# Substitutions in a minibinder against an isochorismatase-like protein

The starting design was a 67-residue minibinder with two helices joined by a loop, and modelling could not place it reliably on its target, an isochorismatase-like domain-containing protein from Peptoniphilaceae. All structures and binding effects here are computed predictions and could be mistaken.

Target sequence: MDISKSALILIDLQNGVTAVELNPHKAIQIIEKANHLINKFREENGFIVFVRTAFIDNKDILPADKKLRSLSDVKESFDQIDNRLSIRQNDYIVTKRGFSAFFGTDLDLELRRHGIENLVFAGVSTHIGIDTSAKDGYQLNYNIYFIEDAISAPKEKQHEFIVKEIFPLYGKVIKTEDLILD

Starting design: DDDDELEAEEDAELTEAFDKASYLQSLYYFTGNQDPEDKAYIDELFDRVDELLDRREARRAARAARQ

Here is the predicted structure of the unmutated complex.
């Protein structure tokens, strides 16, 4: 994989999400591995994308069969990128208002402008933001890579099912060391 | 055969149940929801998902034993 033609896509490593218990990989482990990946991409002139989810209002909430209580007491810092990540002032940040980092954003435009061919996913959650964003990238003809030891979910079975059964159908599942030691 | 048809039906149910449960779980977290009744409902949906995953694993074990 040519890192100079690759984008590291860091999904939802933001305060509200990294405060949730994650399995099998814990938030601090994911942040540590993400920082190693960030350093590798900076060294080899790869593109780094920080993705966060932030709803503007209730119109961003999709319909559901059961109406869950929608609370407005979300802490002000919820949608801020976790400050343990090695983010810089001019790094590219994508705000998504749904599951996919591509939906209603300029992500595809920016990836094209940087000559990107490969998308390397890390972050949260395996079965939602990662899977949905990666499927959009796949349909847009990007090569898809999942750093499985830098991806996690609220429940281990959510992660294991998607990594073992779904991700291999359209991408390559690798570990942080496979990319760092390359 | 009947085993193939049952497997296809349960795999379809698994996919639908997983997607529904996952969507509601995502909504729960991203809206800052802390209602224990909503959490219990989502956990119940994942209990069904877990049951379907266990049935799928049991079918695979039974097939392997016949070979």
């Amino acid at each position: 994989m040519d890192i100079s033609k690759s984008a590291l896509i860091l999904i939802d490593l933001q305060n509200g999400v990294t405060a949730v218990e994650l399995n099998p990989h814990k938030a601090i482990q994911i942040i540590e591995k993400a920082n190693h990946l960030i350093n590798k991409f900076r060294e080899e002139n790869g593109f780094i994308v920080f993705v966060r989810t932030a709803f503007i209002d209730n119109k961003d909430i999709l319909p559901a069969d059961k109406k869950l209580r929608s609370l407005s007491d979300v802490k002000e810092s919820f949608d801020q990128i976790d400050n343990r990540l090695s983010i810089r002032q001019n790094d590219y940040i994508v705000t998504k208002r749904g599951f996919s980092a591509f939906f209603g954003t300029d992500l595809d435009l920016e990836l094209r402008r940087h000559g990107i061919e490969n998308l390397v996913f890390a972050g949260v959650s395996t079965h939602i933001g990662i899977d949905t964003s990666a499927k959009d990238g796949y349909q847009l003809n990007y090569n898809i890579y999942f750093i499985e030891d830098a991806i996690s979910a609220p429940k281990e079975k959510q992660h294991e099912f998607i990594v073992k059964e779904i991700f291999p159908l359209y991408g390559k599942v690798i570990k942080t060391e496979d990319l760092i030691l390359d | 055969d009947d085993d193939d048809e049952l497997e296809a039906e349960e795999d379809a149910e698994l996919t639908e149940a997983f997607d529904k449960a996952s969507y509601l779980q995502s909504l729960y977290y991203f809206t800052g929801n802390q209602d224990p009744e909503d959490k219990a409902y989502i956990d119940e949906l994942f209990d069904r998902v877990d049951e379907l995953l266990d049935r799928r694993e049991a079918r695979r074990a039974a097939r392997a034993a016949r070979q």

At each step, a script altered the working design, meaning the best one so far, and the variant was compared with it.

## Step 1: F18D and K20R

With F18D and K20R in its first helix, the binder was predicted to bind worse. The pair traded an aromatic ring for an acid and one basic side chain for another. Neither version had a dependable pose, so contacts could not explain the result. The starting design stayed.

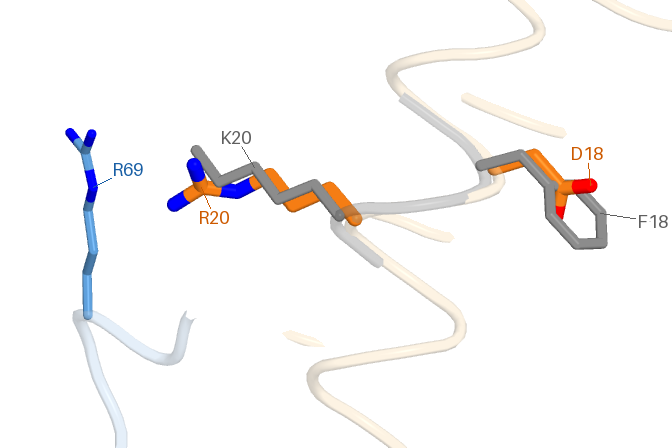
F18D and K20R with target R69, the old binder overlaid on the new pose; old side chains are gray, new ones orange and target residues blue. Dashes in these pictures mark polar contacts in a single prediction; only those that persist from model to model count as bonds in the text.

## Step 2: S26G, Y29I and F46W

The call for S26G, Y29I and F46W was that predicted binding went up. A defined pose emerged, with binder W46, in the second helix, resting against target H127 and Q158. In the first helix, G26 lightly touched target F99 and I128, and I29 grazed target V17, F78 and P154.

Smaller side chains may have let the first helix approach while tryptophan supplied a broader packing surface, but their contributions could not be separated. All three entered the working design.

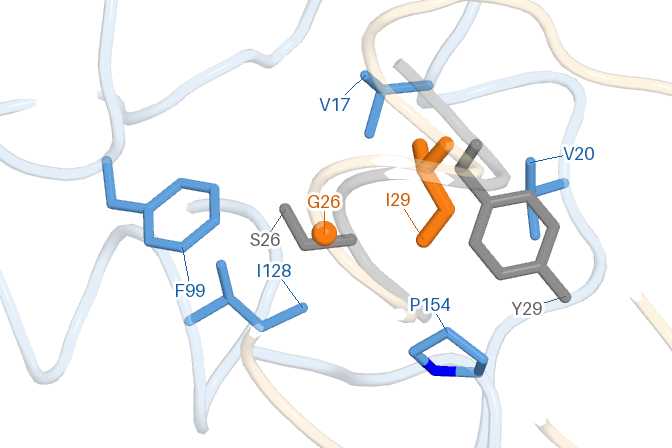
Y29I and S26G with target V17, V20, F99, I128 and P154.

## Step 3: L14S

L14S was predicted to be highly detrimental to binding. Binder L14, in the first helix, had packed against target F161, and with serine the pose became uncertain. A small polar side chain probably could not replace leucine's hydrophobic cover of that ring. Leucine stayed.

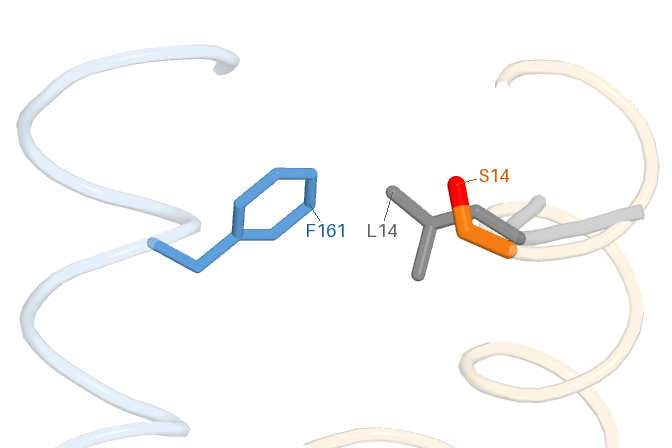
L14S with target F161, the variant overlaid on the earlier pose.

## Step 4: S22T, E37K and D38I

Computed binding strength for S22T, E37K and D38I was far lower, and no reliable pose remained. Binder S22 had brushed target H127 and I128. In the second helix, E37 had formed a salt bridge with target R69, while D38 lay against target L68 and R69 and hydrogen-bonded to the backbone of R69 and S70.

Lysine reversed a complementary charge, isoleucine removed hydrogen-bonding oxygens and threonine added bulk. Any of these could have hurt, and none was kept.

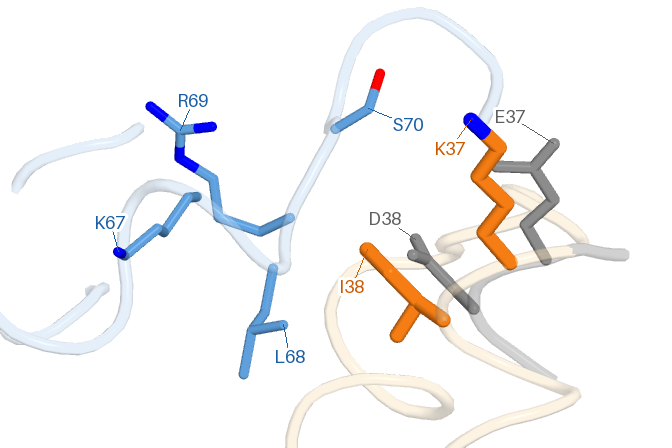
D38I and E37K with target K67, L68, R69 and S70.

## Step 5: S22Y, Y23A and D43N

With S22Y, Y23A and D43N, predicted affinity fell sharply. The binder lost its defined placement. Its Y23 had packed on target L62, A64 and F99 and hydrogen-bonded to the L62 backbone, which alanine's methyl group could hardly reproduce. Tyrosine greatly enlarged binder position 22, while D43 had only skimmed target K155. This step could not apportion the loss, and the set was dropped.

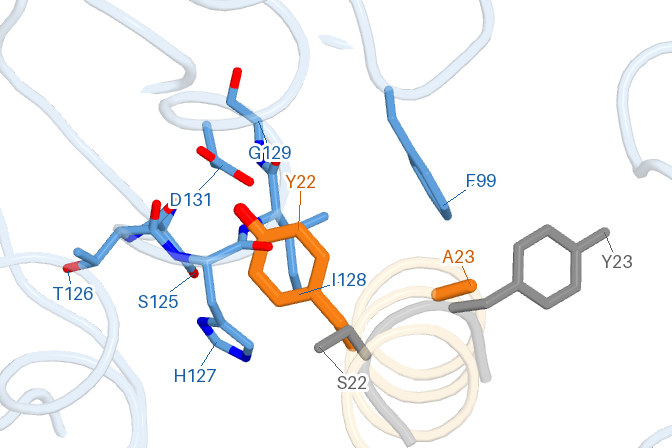
S22Y and Y23A with target F99, S125 to G129 and D131, the variant overlaid on the earlier pose.

## Step 6: F18G and L27E

F18G and L27E greatly weakened predicted binding. Both sat in the binder's first helix, where F18 had lain against target H127, F161 and I162, and L27 against target I61. The variant had no trustworthy pose. Glycine removed a ring and tends to destabilize helices, while glutamate brought charge to a hydrophobic contact. Either might have been costly, and both were discarded.

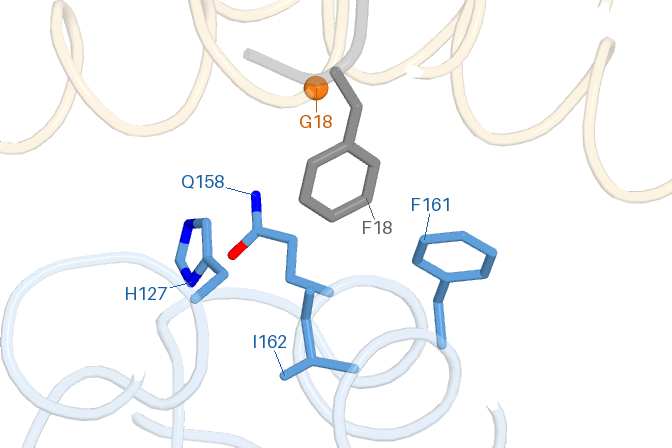
F18G with target H127, Q158, F161 and I162, the variant overlaid on the earlier pose.

## Step 7: Y28W, I29M and D35Y

With Y28W, I29M and D35Y in place, the binder was expected to bind worse. Binder W28 grazed target L68, as tyrosine had. M29 packed on target P154 but gave up isoleucine's light touches on V17 and F78. In the binder's loop, D35 had brushed target R69 and S70, whereas Y35 packed on R69 and hydrogen-bonded to target D73.

Elsewhere, binder F30 met target F78 and binder R60 paired with target E165. These added contacts did not explain the decline, and the working design stood.

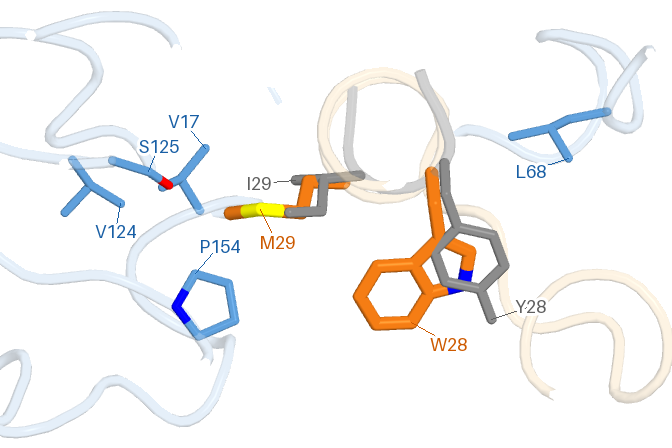
I29M and Y28W with target V17, L68, V124, S125 and P154.

## Step 8: Q25D, N33S and E37R

For Q25D, N33S and E37R, the prediction was that binding went far down. The pose was no longer well defined. Binder Q25 had hydrogen-bonded to target H127 and Q158, loop residue N33 to the backbone of target S70, and E37 had paired with target R69.

The shorter aspartate and serine may have fallen short of their partners. Arginine, like lysine in step 4, put a positive charge where an acid had met target R69, though neither reversal was tested alone. All three were rejected.

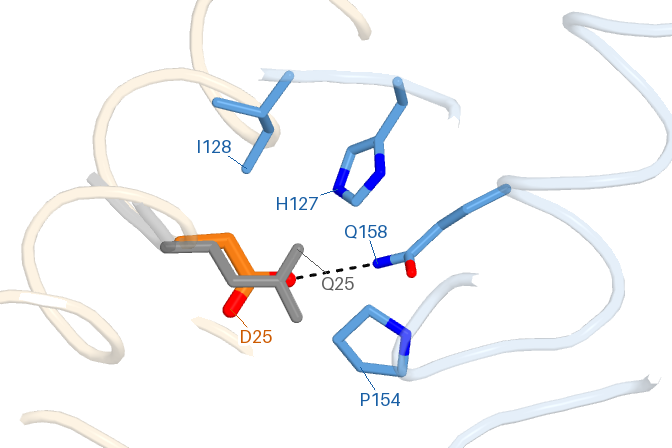
Q25D with target H127, I128, P154 and Q158.

## Step 9: G32I

G32I was likely very detrimental to binding, according to the model. Binder G32, in the loop, had just touched target S72 and F78, and isoleucine left no dependable pose. Glycine allows backbone angles that branched residues resist, so the turn may have been strained or crowded. Glycine remained.

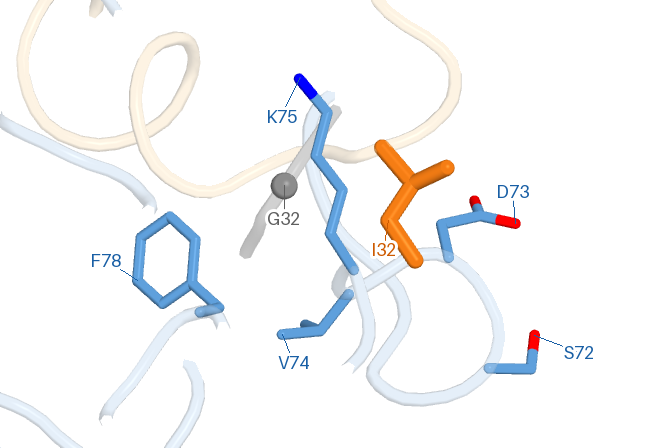
G32I with target S72, D73, V74, K75 and F78.

## Step 10: L27I

Predicted binding strength for L27I was higher than for the working design. Leucine at this first-helix position had packed on target I61, and isoleucine also reached target L68 and F99. The two are equally large and similarly hydrophobic, so branching nearer the backbone probably fitted this patch better. L27I was carried forward.

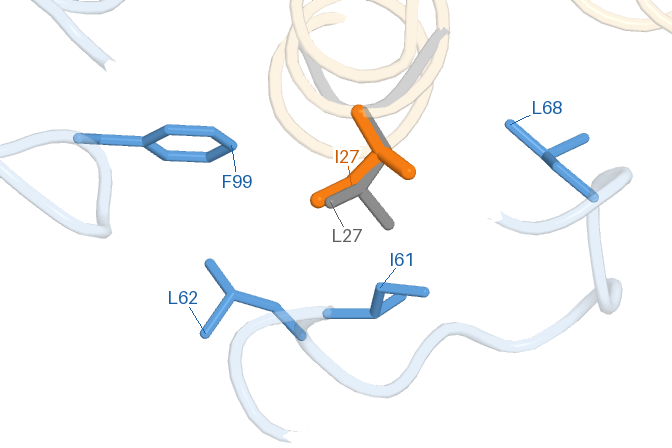
L27I with target I61, L62, L68 and F99.

## Step 11: S22Y

With S22Y alone, modelled affinity was greatly diminished. Binder S22 had lightly touched target H127 and I128, and with tyrosine the binder could not be placed reliably. A light contact may mark a tight space with no room for a ring. This substitution could therefore have accounted for step 5 by itself. Serine stayed.

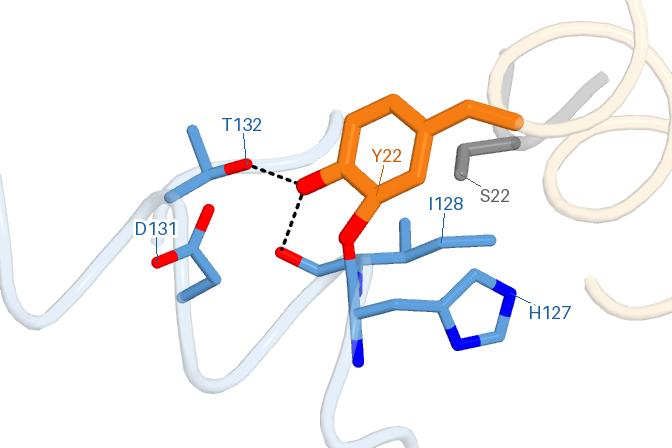
S22Y with target H127, I128, D131 and T132.

## Step 12: I27Y and G32F

I27Y and G32F weakened predicted binding. Binder Y27 kept target I61 and F99, lost L68, and added packing on F55 and L62 with a hydrogen bond to the L62 backbone. Binder F32 pressed on target V74 and F78, which glycine had only brushed.

The extra packing did not explain the outcome. Replacing the loop glycine may again have carried a cost, but the pair was not separated. Neither was kept.

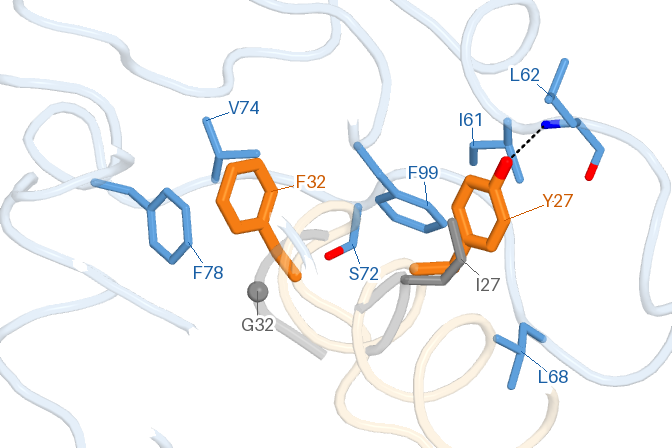
I27Y and G32F with target I61, L62, L68, S72, V74, F78 and F99.

## Step 13: I29A

With I29A in place, the binder was predicted to bind far worse. Binder I29 had made only glancing contact with target F78 and P154, yet alanine left the pose unresolved. Those contacts hardly explained so large a loss, though isoleucine may have filled space that a methyl group could not. It was retained.

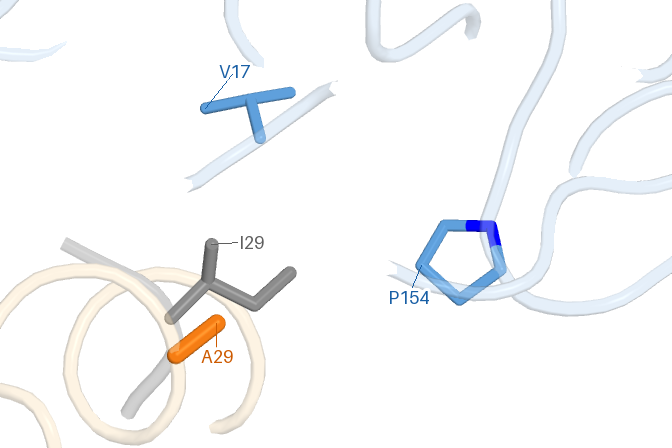
I29A with target V17 and P154.

## Step 14: L24Y

The computed call for L24Y was that binding went up. In the binder's first helix, leucine had packed on target L68. Tyrosine kept that contact, extended to target A64 and K66, and hydrogen-bonded to the backbone of D65 and K66. A ring tipped with a hydroxyl seemed to suit this loop's nonpolar surfaces and exposed backbone.

Binder I27 lost target F99, and the salt bridge to target K157 passed from binder D54 to D50. L24Y joined the working design.

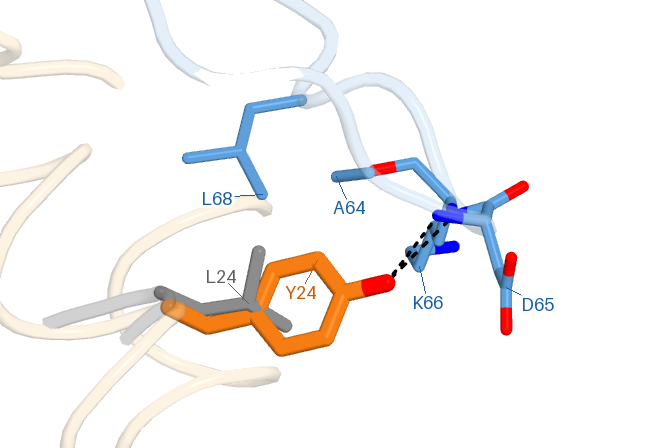
L24Y with target A64, D65, K66 and L68.

## Step 15: D11F and L53M

D11F and L53M were predicted to be beneficial for binding. Binder D11 had no lasting contact, whereas F11 packed on target F161 and E165. From the second helix, M53 lay against target F161, as leucine had. Binder T15 also joined that ring, and binder R60 paired with target E165. Binder Q25 lost its hydrogen bond to target Q158, and binder D50 its bridge to target K157.

Fuller burial of target F161 plausibly helped, though neither substitution was tested alone. Both were carried forward.

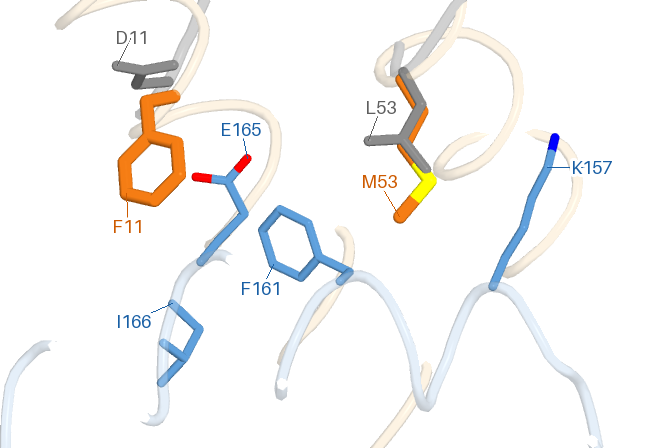
L53M and D11F with target K157, F161, E165 and I166.

## Step 16: Y23H

Predicted binding strength for Y23H was about level with the working design. Like tyrosine, binder H23 packed on target L62 and F99 and hydrogen-bonded to the P63 backbone. Binder Q25 also regained its bond to target Q158. Either polar aromatic ring apparently served here, and without a clear gain, tyrosine stayed.

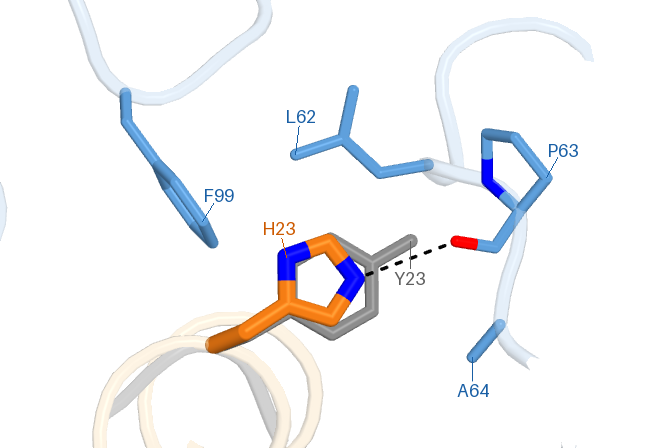
Y23H with target L62, P63, A64 and F99.

## Step 17: F18W, D38Q and R56Q

With F18W, D38Q and R56Q, predicted affinity dropped steeply. Binder W18 kept target Q158, F161 and I162 but lost H127. Q38 merely grazed target R69, giving up aspartate's backbone hydrogen bond there and its packing on L68. Q56 lost arginine's salt bridge to target E165.

Binder F11 and T15 also left target F161, and F11 left E165, perhaps displaced by the larger ring at 18. New contacts from binder I27 and F30 to target F99, and from Q25 to target Q158, did not compensate. No single cause was isolated, and the set was dropped.

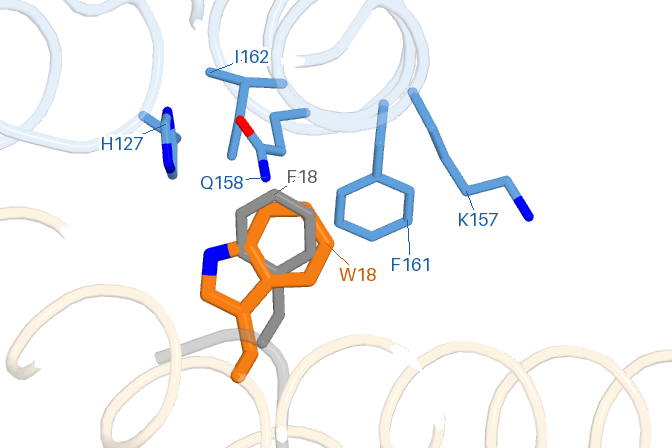
F18W with target H127, K157, Q158, F161 and I162.

## The final design and what the target wants

The best design came from step 15 and carried D11F, L24Y, S26G, L27I, Y29I, F46W and L53M. It had a well-defined modelled interface and was predicted to bind far better than the start.

Final design: DDDDELEAEEFAELTEAFDKASYYQGIYIFTGNQDPEDKAYIDELWDRVDELMDRREARRAARAARQ

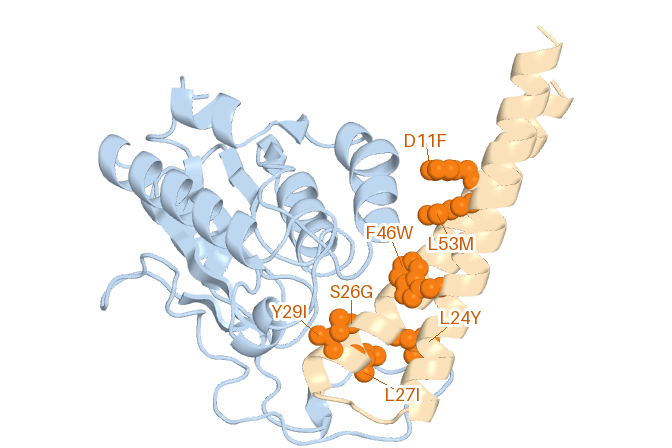
The final complex, with the target pale blue, the binder pale orange and side chains that differ from the start as orange spheres.

The predictions favor hydrophobic cover for target F161, supplied by binder F11, L14, F18 and M53 along with T15. Nearby, binder F18 and W46 lay against target H127 and Q158. Along the target loop from I61 to L71, they favor tyrosine at binder position 24, isoleucine at 27, and tyrosine or histidine at 23. Binder F30 and T31, never varied, packed around target F55.

Polar contacts completed the modelled interface: binder Q25 with target H127, D38 with the target R69 backbone, D54 with target K157, and R56 and R60 with target E165. Support for individual residues here is weaker, since they were changed only in groups or not at all.

The predictions argue against serine at binder position 14, alanine at 29, a large ring at 22 and replacing glycine 32 with a bulky residue. Less directly, they discourage positive charge at 37 and replacing F18. They favor side chains that fit the available space, since added contacts did not always bring better predicted binding.